# Substitutions in a nanobody designed against an AsmA domain-containing protein

The target is an AsmA domain-containing protein from Xanthomonadales.

Target sequence: MAERKRRRWRIALGLLALAAGGGGLVLQHLLQPEQVSALLVEQARSAGLDLRLHGHASFRYTPHIVALLPALSLHTGDGGQLLQAQALRVQLPWRTLWSQPLTLDELTIERPVLDLGVLRRWLGARPAGNAPVPDLRLSLRIVDGRLVDDGQVVARGLSASLHNSADLATWLRQWSPEAPLTRWLPPASAALQAESVDYHDVRIEGLRVQVDDAAPARQP

Starting nanobody, numbered sequentially along the chain: QVQLQESGGGLVAAGGSLRLSCAASGNNFLILINGWYRQAPGKERELVASIPLFGFTYYADSVKGRFTISRDNAKNTVYLAMASLKPEDTAVYYCAALALKSPNGGDFSGRPHEYWGQGTQVTVSS

Co-folded model of the target and the binder:
Amino acid sequence: MAERKRRRWRIALGLLALAAGGGGLVLQHLLQPEQVSALLVEQARSAGLDLRLHGHASFRYTPHIVALLPALSLHTGDGGQLLQAQALRVQLPWRTLWSQPLTLDELTIERPVLDLGVLRRWLGARPAGNAPVPDLRLSLRIVDGRLVDDGQVVARGLSASLHNSADLATWLRQWSPEAPLTRWLPPASAALQAESVDYHDVRIEGLRVQVDDAAPARQP
Amino acid sequence: QVQLQESGGGLVAAGGSLRLSCAASGNNFLILINGWYRQAPGKERELVASIPLFGFTYYADSVKGRFTISRDNAKNTVYLAMASLKPEDTAVYYCAALALKSPNGGDFSGRPHEYWGQGTQVTVSS
Repeated sequence: MAERKRRRWRIALGLLALAAGGGGLVLQHLLQPEQVSALLVEQARSAGLDLRLHGHASFRYTPHIVALLPALSLHTGDGGQLLQAQALRVQLPWRTLWSQPLTLDELTIERPVLDLGVLRRWLGARPAGNAPVPDLRLSLRIVDGRLVDDGQVVARGLSASLHNSADLATWLRQWSPEAPLTRWLPPASAALQAESVDYHDVRIEGLRVQVDDAAPARQP
Repeated sequence: QVQLQESGGGLVAAGGSLRLSCAASGNNFLILINGWYRQAPGKERELVASIPLFGFTYYADSVKGRFTISRDNAKNTVYLAMASLKPEDTAVYYCAALALKSPNGGDFSGRPHEYWGQGTQVTVSS
């Protein structure tokens, strides 16, 4: 009796998987750029941000999942413009849909403008970091960006790449002020280039920074 | 080579104020994070405050509202303004920096390294 109910359950789950596959094809057919844009706006609102897209998101599913977001801006509740970008490209492996922590193969941000003053106020207004941090592995690339601080240009002509070597969520959960300062940086390597940096009382032309991962597991 | 030199320590009465300074010297370096640590006799060294190059200062709970960390980028100097000092604040205060070096004044590369000052004594009398 119990063995037959388990076999019936496995057959039922198999039929549900086939229905979910058919439902996935229907969802793909029903996923309109307008509906996806509305979902993205709602997700941003849950983080206290007003996302404005100037166009529709588009998606490709082969050979990898790629979401292309058009020109966009993010605003905080006080109306400050946190981020503006000409385009955002997100590449995901297919396996991230059914297994493993969320993995981003690549995130490319084109011509972003990030306002550090707005960012500081937005982060200061959030509750202390009790929200779950998802396990995230990503390769970030920034093309021709700018940093501003309350509208004043701090850096321009930014190109950057970042590759985290370990789970950022695990690093954040294990972070401690007693740790050496080298562990205050996330487990990542980063490259940054800027045509100019003008940060208050320091001006640099042609900045290039390469930060190697600071936490090797073994001695060389 | 980056060298850190603390100054401004001394003896002060409870409720008083001090301002510690940490001057970084050397050629062509970028400090990513400055930190102030303290070590009381018989205790482990603890972080008091930190300030990264961009963004968000950190303060230990024991000093929140009383201490302020700041940085003068032109002078490569970080400050710790200490107010409403208590006898419990008596310790050797150390400046720390996580930094990259640049041989050409515009390219900073490699593994970031930790640099420490020699410490300055702060004594708060009751």

Every structure and outcome here is a computed prediction, and none rests on a binding measurement.

## G110K

The first variant carries G110K in the binder's CDR3 and ranks far lower than the starting design, which remains the reference, meaning the best design so far. The backbone of G110 hydrogen-bonds with the backbone of target Q210 and D212. With lysine there, the nanobody cannot be placed reliably on the target. Glycine needs little room and adopts backbone angles that other residues resist, so this pairing may depend on either property.

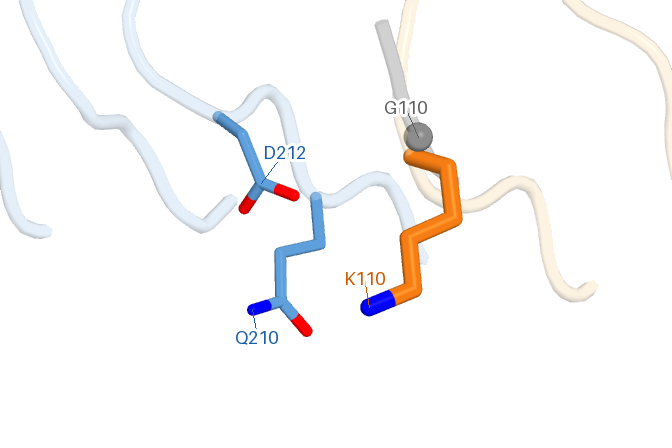
G110K beside target Q210 and D212, with the old side chain in gray, the new one in orange and target residues in blue. Here and below, any dashes link polar atoms that lie close in one sampled model; only those that persist from model to model count as bonds in the text.

## L53Y+R111K

Combining L53Y in CDR2 with R111K in CDR3 is predicted to be helpful, and this variant becomes the reference. L53 only grazes target Y199, while the larger tyrosine also brushes V202 and I204. At binder position 111, lysine keeps the positive charge and faint contact with target D212 and D213, but no longer reaches A214 or P216. Such light contacts do not explain the gain, and neither substitution can take the credit alone.

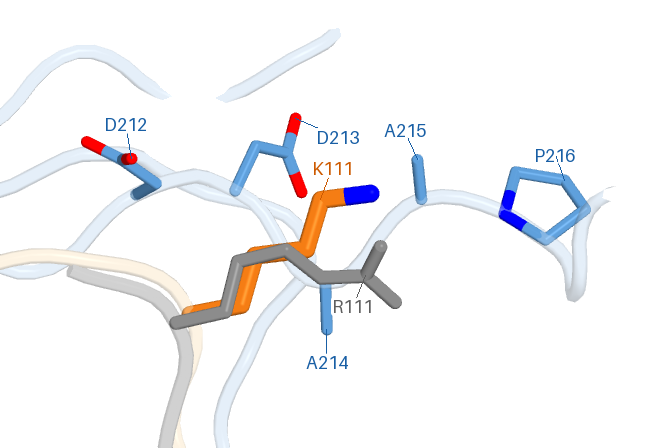
R111K with target D212, D213, A214, A215 and P216.

## F108Y

F108Y, in CDR3, leaves the ranking about the same and is not kept. Either ring lies against target L207 and V209, while the residue's backbone hydrogen-bonds with that of target R208 and Q210. Binder K111 gains contact with target A214, to no evident benefit. The added hydroxyl seems to leave the fit along this target strand undisturbed.

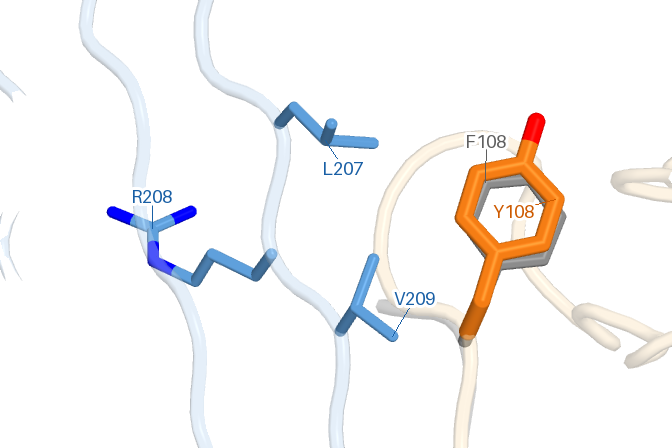
F108Y with target L207, R208 and V209.

## G106H

The CDR3 substitution G106H is predicted to be harmless but no improvement, so the reference stands. In that design, G106 has no consistent contact with the target. Histidine hydrogen-bonds to the backbone of target E205, and its own backbone pairs with that of target R208. New hydrogen bonds need not bring a net gain, perhaps because polar groups give up water to form them.

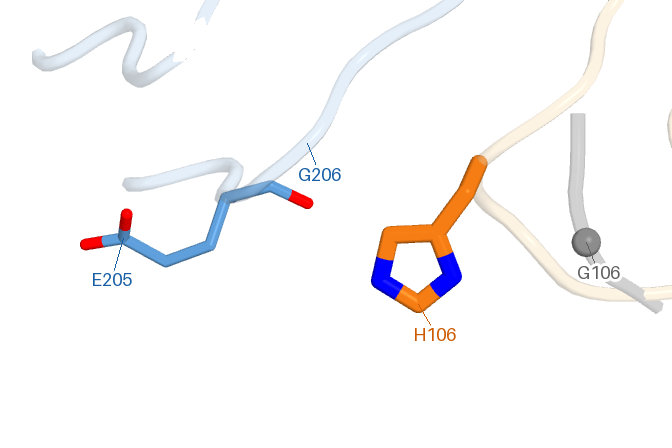
G106H near target E205 and G206, with the old binder laid onto the new pose.

## P52L

With P52L in CDR2, the design ranks higher and becomes the reference, now carrying P52L+L53Y+R111K. Neither proline nor leucine makes lasting contact with the target, and binder E114 even loses its hydrogen bond to the backbone of target L181. The contacts therefore do not account for the result. One possibility is that removing proline's rigid ring lets CDR2 settle into a better shape.

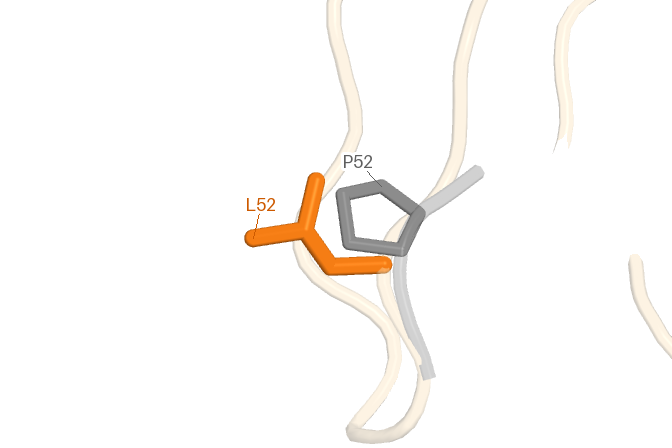
P52L, with no target residue close enough to be drawn.

## G106H

Applied to the updated reference, G106H ranks about level with it and is set aside. Histidine again forms a backbone hydrogen bond with target R208 where glycine has no stable contact, though the bond to target E205 is absent. The position appears to have room for a side chain without rewarding this one.

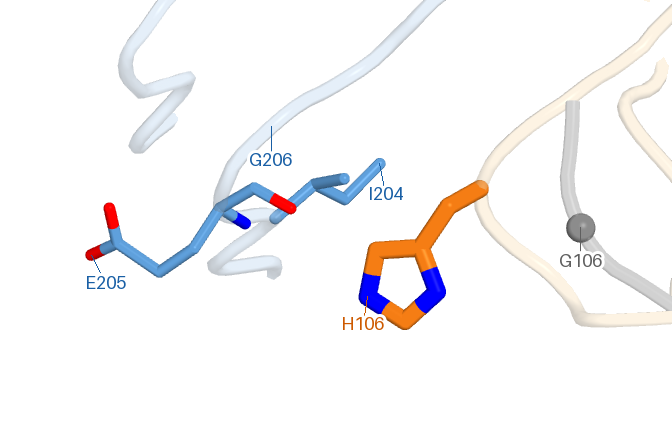
G106H near target I204, E205 and G206, with the old binder superimposed on the new pose.

## F108Y

F108Y makes no appreciable difference in this background either, and phenylalanine stays. Packing against target L207 and V209 persists, as does backbone pairing with target R208 and Q210. The features that the two residues share probably matter more than the hydroxyl.

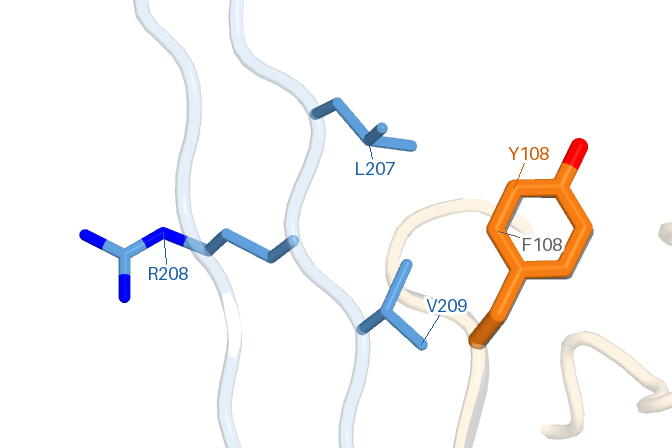
F108Y alongside target L207, R208 and V209.

## K111R

K111R restores the original CDR3 arginine and ranks about the same, so the reference keeps lysine. K111 skims target D212, D213 and A215, whereas arginine hydrogen-bonds to the backbone of D213. Either basic residue seems acceptable beside this acidic loop. The reversal also suggests that L53Y drives the earlier paired gain, although P52L has since changed the background.

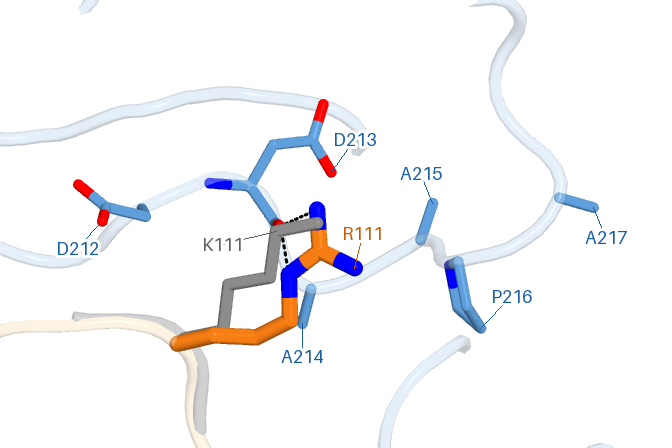
K111R with the target stretch from D212 to A217.

## I33P+S50K

I33P in CDR1 together with S50K in CDR2 ranks far lower and is discarded. In the reference, I33 packs against target L181 and W184, and S50 also rests on W184. The variant has no dependable modelled pose. Proline could distort the binder's backbone, and lysine could force a long, charged side chain against a hydrophobic patch, but their effects cannot be separated.

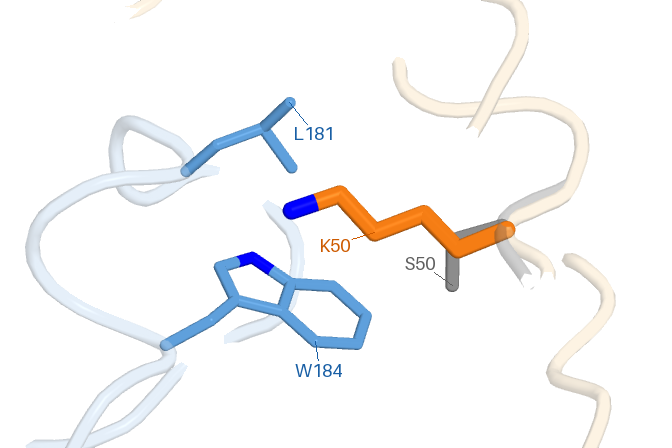
S50K near target L181 and W184, with the variant laid onto the earlier design's pose.

## G110R

G110R is predicted to be harmful, and glycine is retained. The backbone hydrogen bonds with target Q210 and D212 disappear, leaving arginine in only glancing contact with Q210. Binder Y53 gains packing against target Y199, and binder G106 a backbone bond with target R208, but these do not compensate. Since lysine also fares badly here, a long, basic side chain probably conflicts with the close backbone pairing.

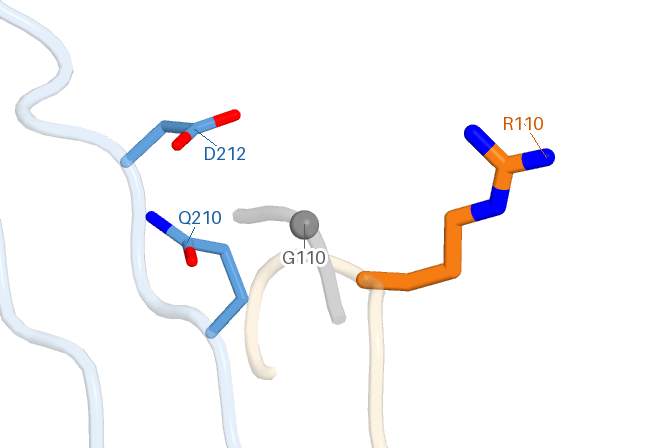
G110R with target Q210 and D212.

## F56V

In CDR2, F56V is predicted to be harmless, with no gain to carry forward. F56 spreads across target helix residues L116, L119, R120 and L123, of which valine reaches only L123. The salt bridge between binder D107 and target R208 also goes. These losses would suggest a penalty, so the contacts do not explain the level ranking.

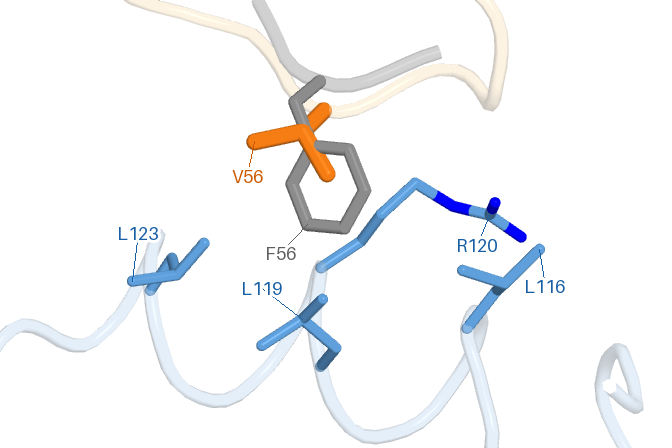
F56V with target L116, L119, R120 and L123.

## G35L+F54W

The variant joining G35L in CDR1 to F54W in CDR2 ranks lower and is dropped. G35 scarcely reaches target L181, while leucine packs against L181 and W184. Tryptophan keeps F54's packing with target L116, L147 and Y199, exchanges V154 for V197, and preserves the hydrogen bonds from its backbone to target R120 and Y199.

Elsewhere, binder Y37 and E114 gain contact with target L181, and binder N73 with target H200. However, binder Y58 loses target W184, and binder L98 loses target T182. Added bulk may shift an already close fit, though either substitution could be responsible.

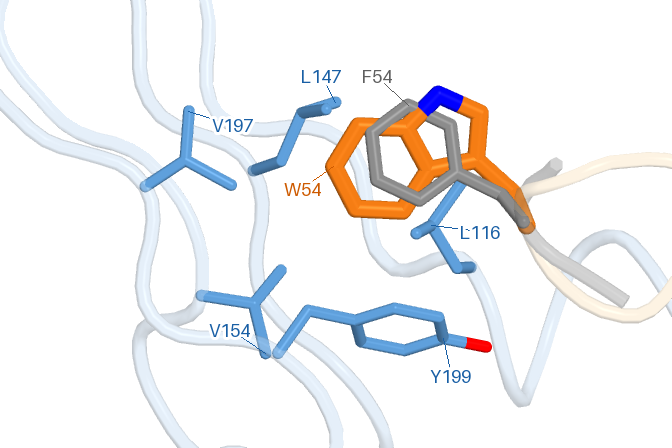
F54W with target L116, L147, V154, V197 and Y199.

## L32Y+F54Y

L32Y in CDR1 plus F54Y in CDR2 is predicted to be very harmful, leaving the reference unchanged. L32 sits at the edge of contact with target L185, and F54 occupies the largely hydrophobic site formed by target L116, L147, V154 and Y199. No trustworthy arrangement emerges for the variant. A buried hydroxyl without a partner at binder position 54 is one plausible cause, and crowding at position 32 is another.

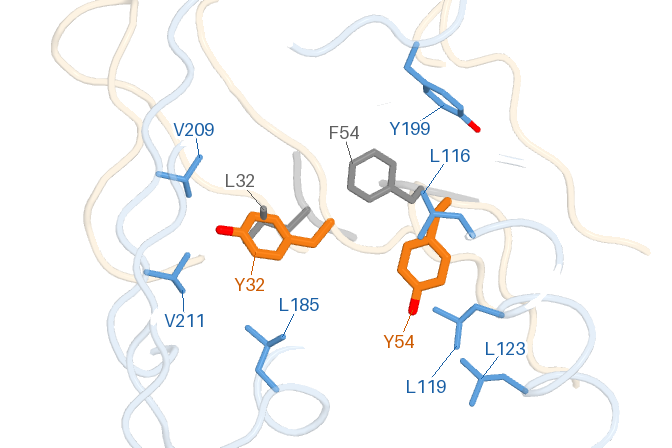
L32Y+F54Y with target L116, L119, L123, L185, Y199, V209 and V211.

## L98Y

L98Y, in CDR3, lowers the ranking and is not adopted. Both side chains contact target L181, T182 and L185, but the surrounding interface changes. Binder L47, F54 and P112 lose packing with target P177, V154 and L185, respectively, while binder Y37 gains target L181 and binder E114 gains target T182. The larger, flat ring may keep its local contacts at the expense of the wider fit.

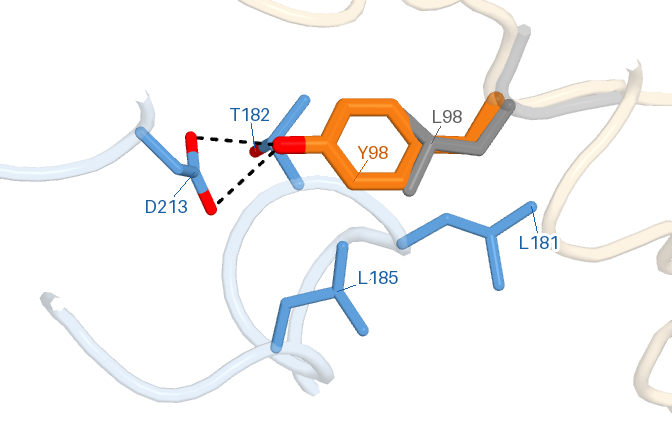
L98Y with target L181, T182, L185 and D213.

## D107E

The CDR3 variant D107E ranks on a par with the reference, which keeps aspartate. D107 lies against target R208 and forms a salt bridge with it. Glutamate, one methylene longer, keeps the packing but loses the bridge. As with F56V, that loss carries no clear cost, suggesting that the charge pair contributes little.

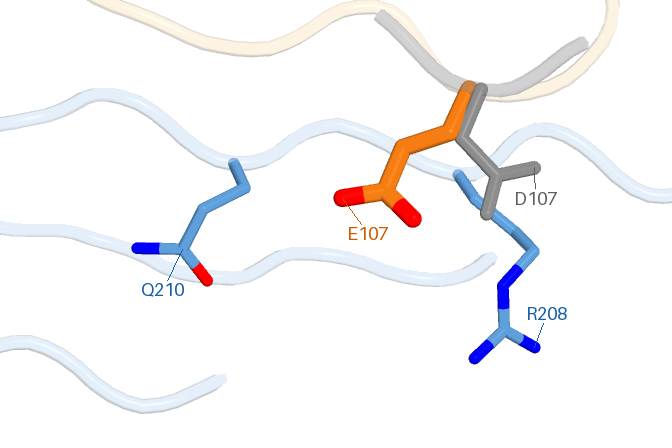
D107E with target R208 and Q210.

## I33W

I33W, in CDR1, is predicted to be harmful, so isoleucine stays. Tryptophan still contacts target L181 and W184, but binder S50 and Y58 lose their packing against W184, and binder L98 loses target T182. New contacts from binder E114 and W116 to target L181, and from binder Y53 to target Y199, do not make up for this. The bulky indole probably displaces its neighbors from the patch they share.

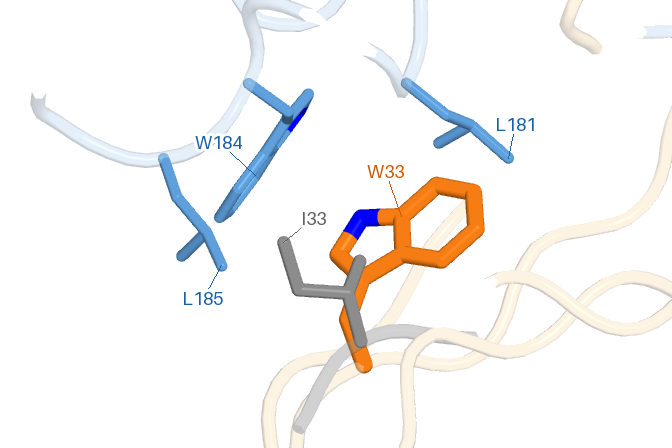
I33W with target L181, W184 and L185.

## F54I

With F54I in CDR2, the variant ranks lower and is not retained. Hydrogen bonds from this residue's backbone to target R120 and Y199 survive, but its packing against target L116, L147, V154 and Y199 is lost. Binder D107 also loses its salt bridge to target R208. Because that bridge seems dispensable in other variants, the likelier cause is that the shorter, branched isoleucine cannot fill the ring's place.

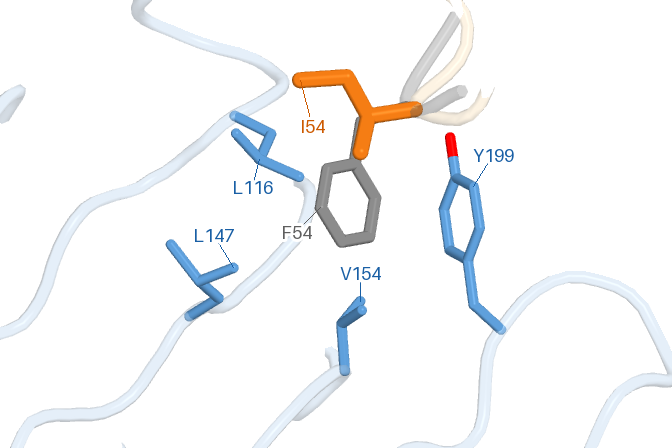
F54I with target L116, L147, V154 and Y199.

## The resulting design and what the target favors

The best design overall carries P52L+L53Y+R111K. It ranks far higher than the starting nanobody, and its interface is predicted with moderate confidence.

Final sequence: QVQLQESGGGLVAAGGSLRLSCAASGNNFLILINGWYRQAPGKERELVASILYFGFTYYADSVKGRFTISRDNAKNTVYLAMASLKPEDTAVYYCAALALKSPNGGDFSGKPHEYWGQGTQVTVSS

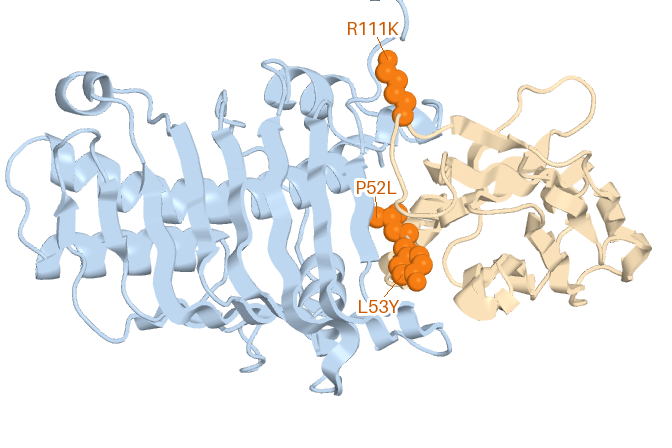
The whole final complex, with the target in pale blue, the binder in pale orange and side chains that differ from the start as orange spheres.

The predictions favor a CDR3 that pairs its backbone with target R208, Q210 and D212. That means glycine at binder position 110, avoiding lysine and arginine, and phenylalanine or tyrosine at 108 to cover target L207 and V209. Binder P112 adds packing against target L185 and V211.

Around target L181 and W184, they favor the existing fit of binder I33, L47, S50, Y58 and L98. Medium aliphatic side chains suit positions 33 and 98 better than the large aromatics tried, and I33P+S50K is a combination to avoid.

In CDR2, the predictions favor leucine over proline at 52, probably tyrosine at 53, and phenylalanine at 54 to fill the site beside target L147 and Y199. Isoleucine at 54 ranks lower on its own, whereas tryptophan and tyrosine are tested only within unfavorable pairs. Binder positions 56, 106, 107 and 111 tolerate the alternatives tried. Overall, the predictions favor preserving backbone pairing and closely fitted hydrophobic packing over adding bulk to gain contacts.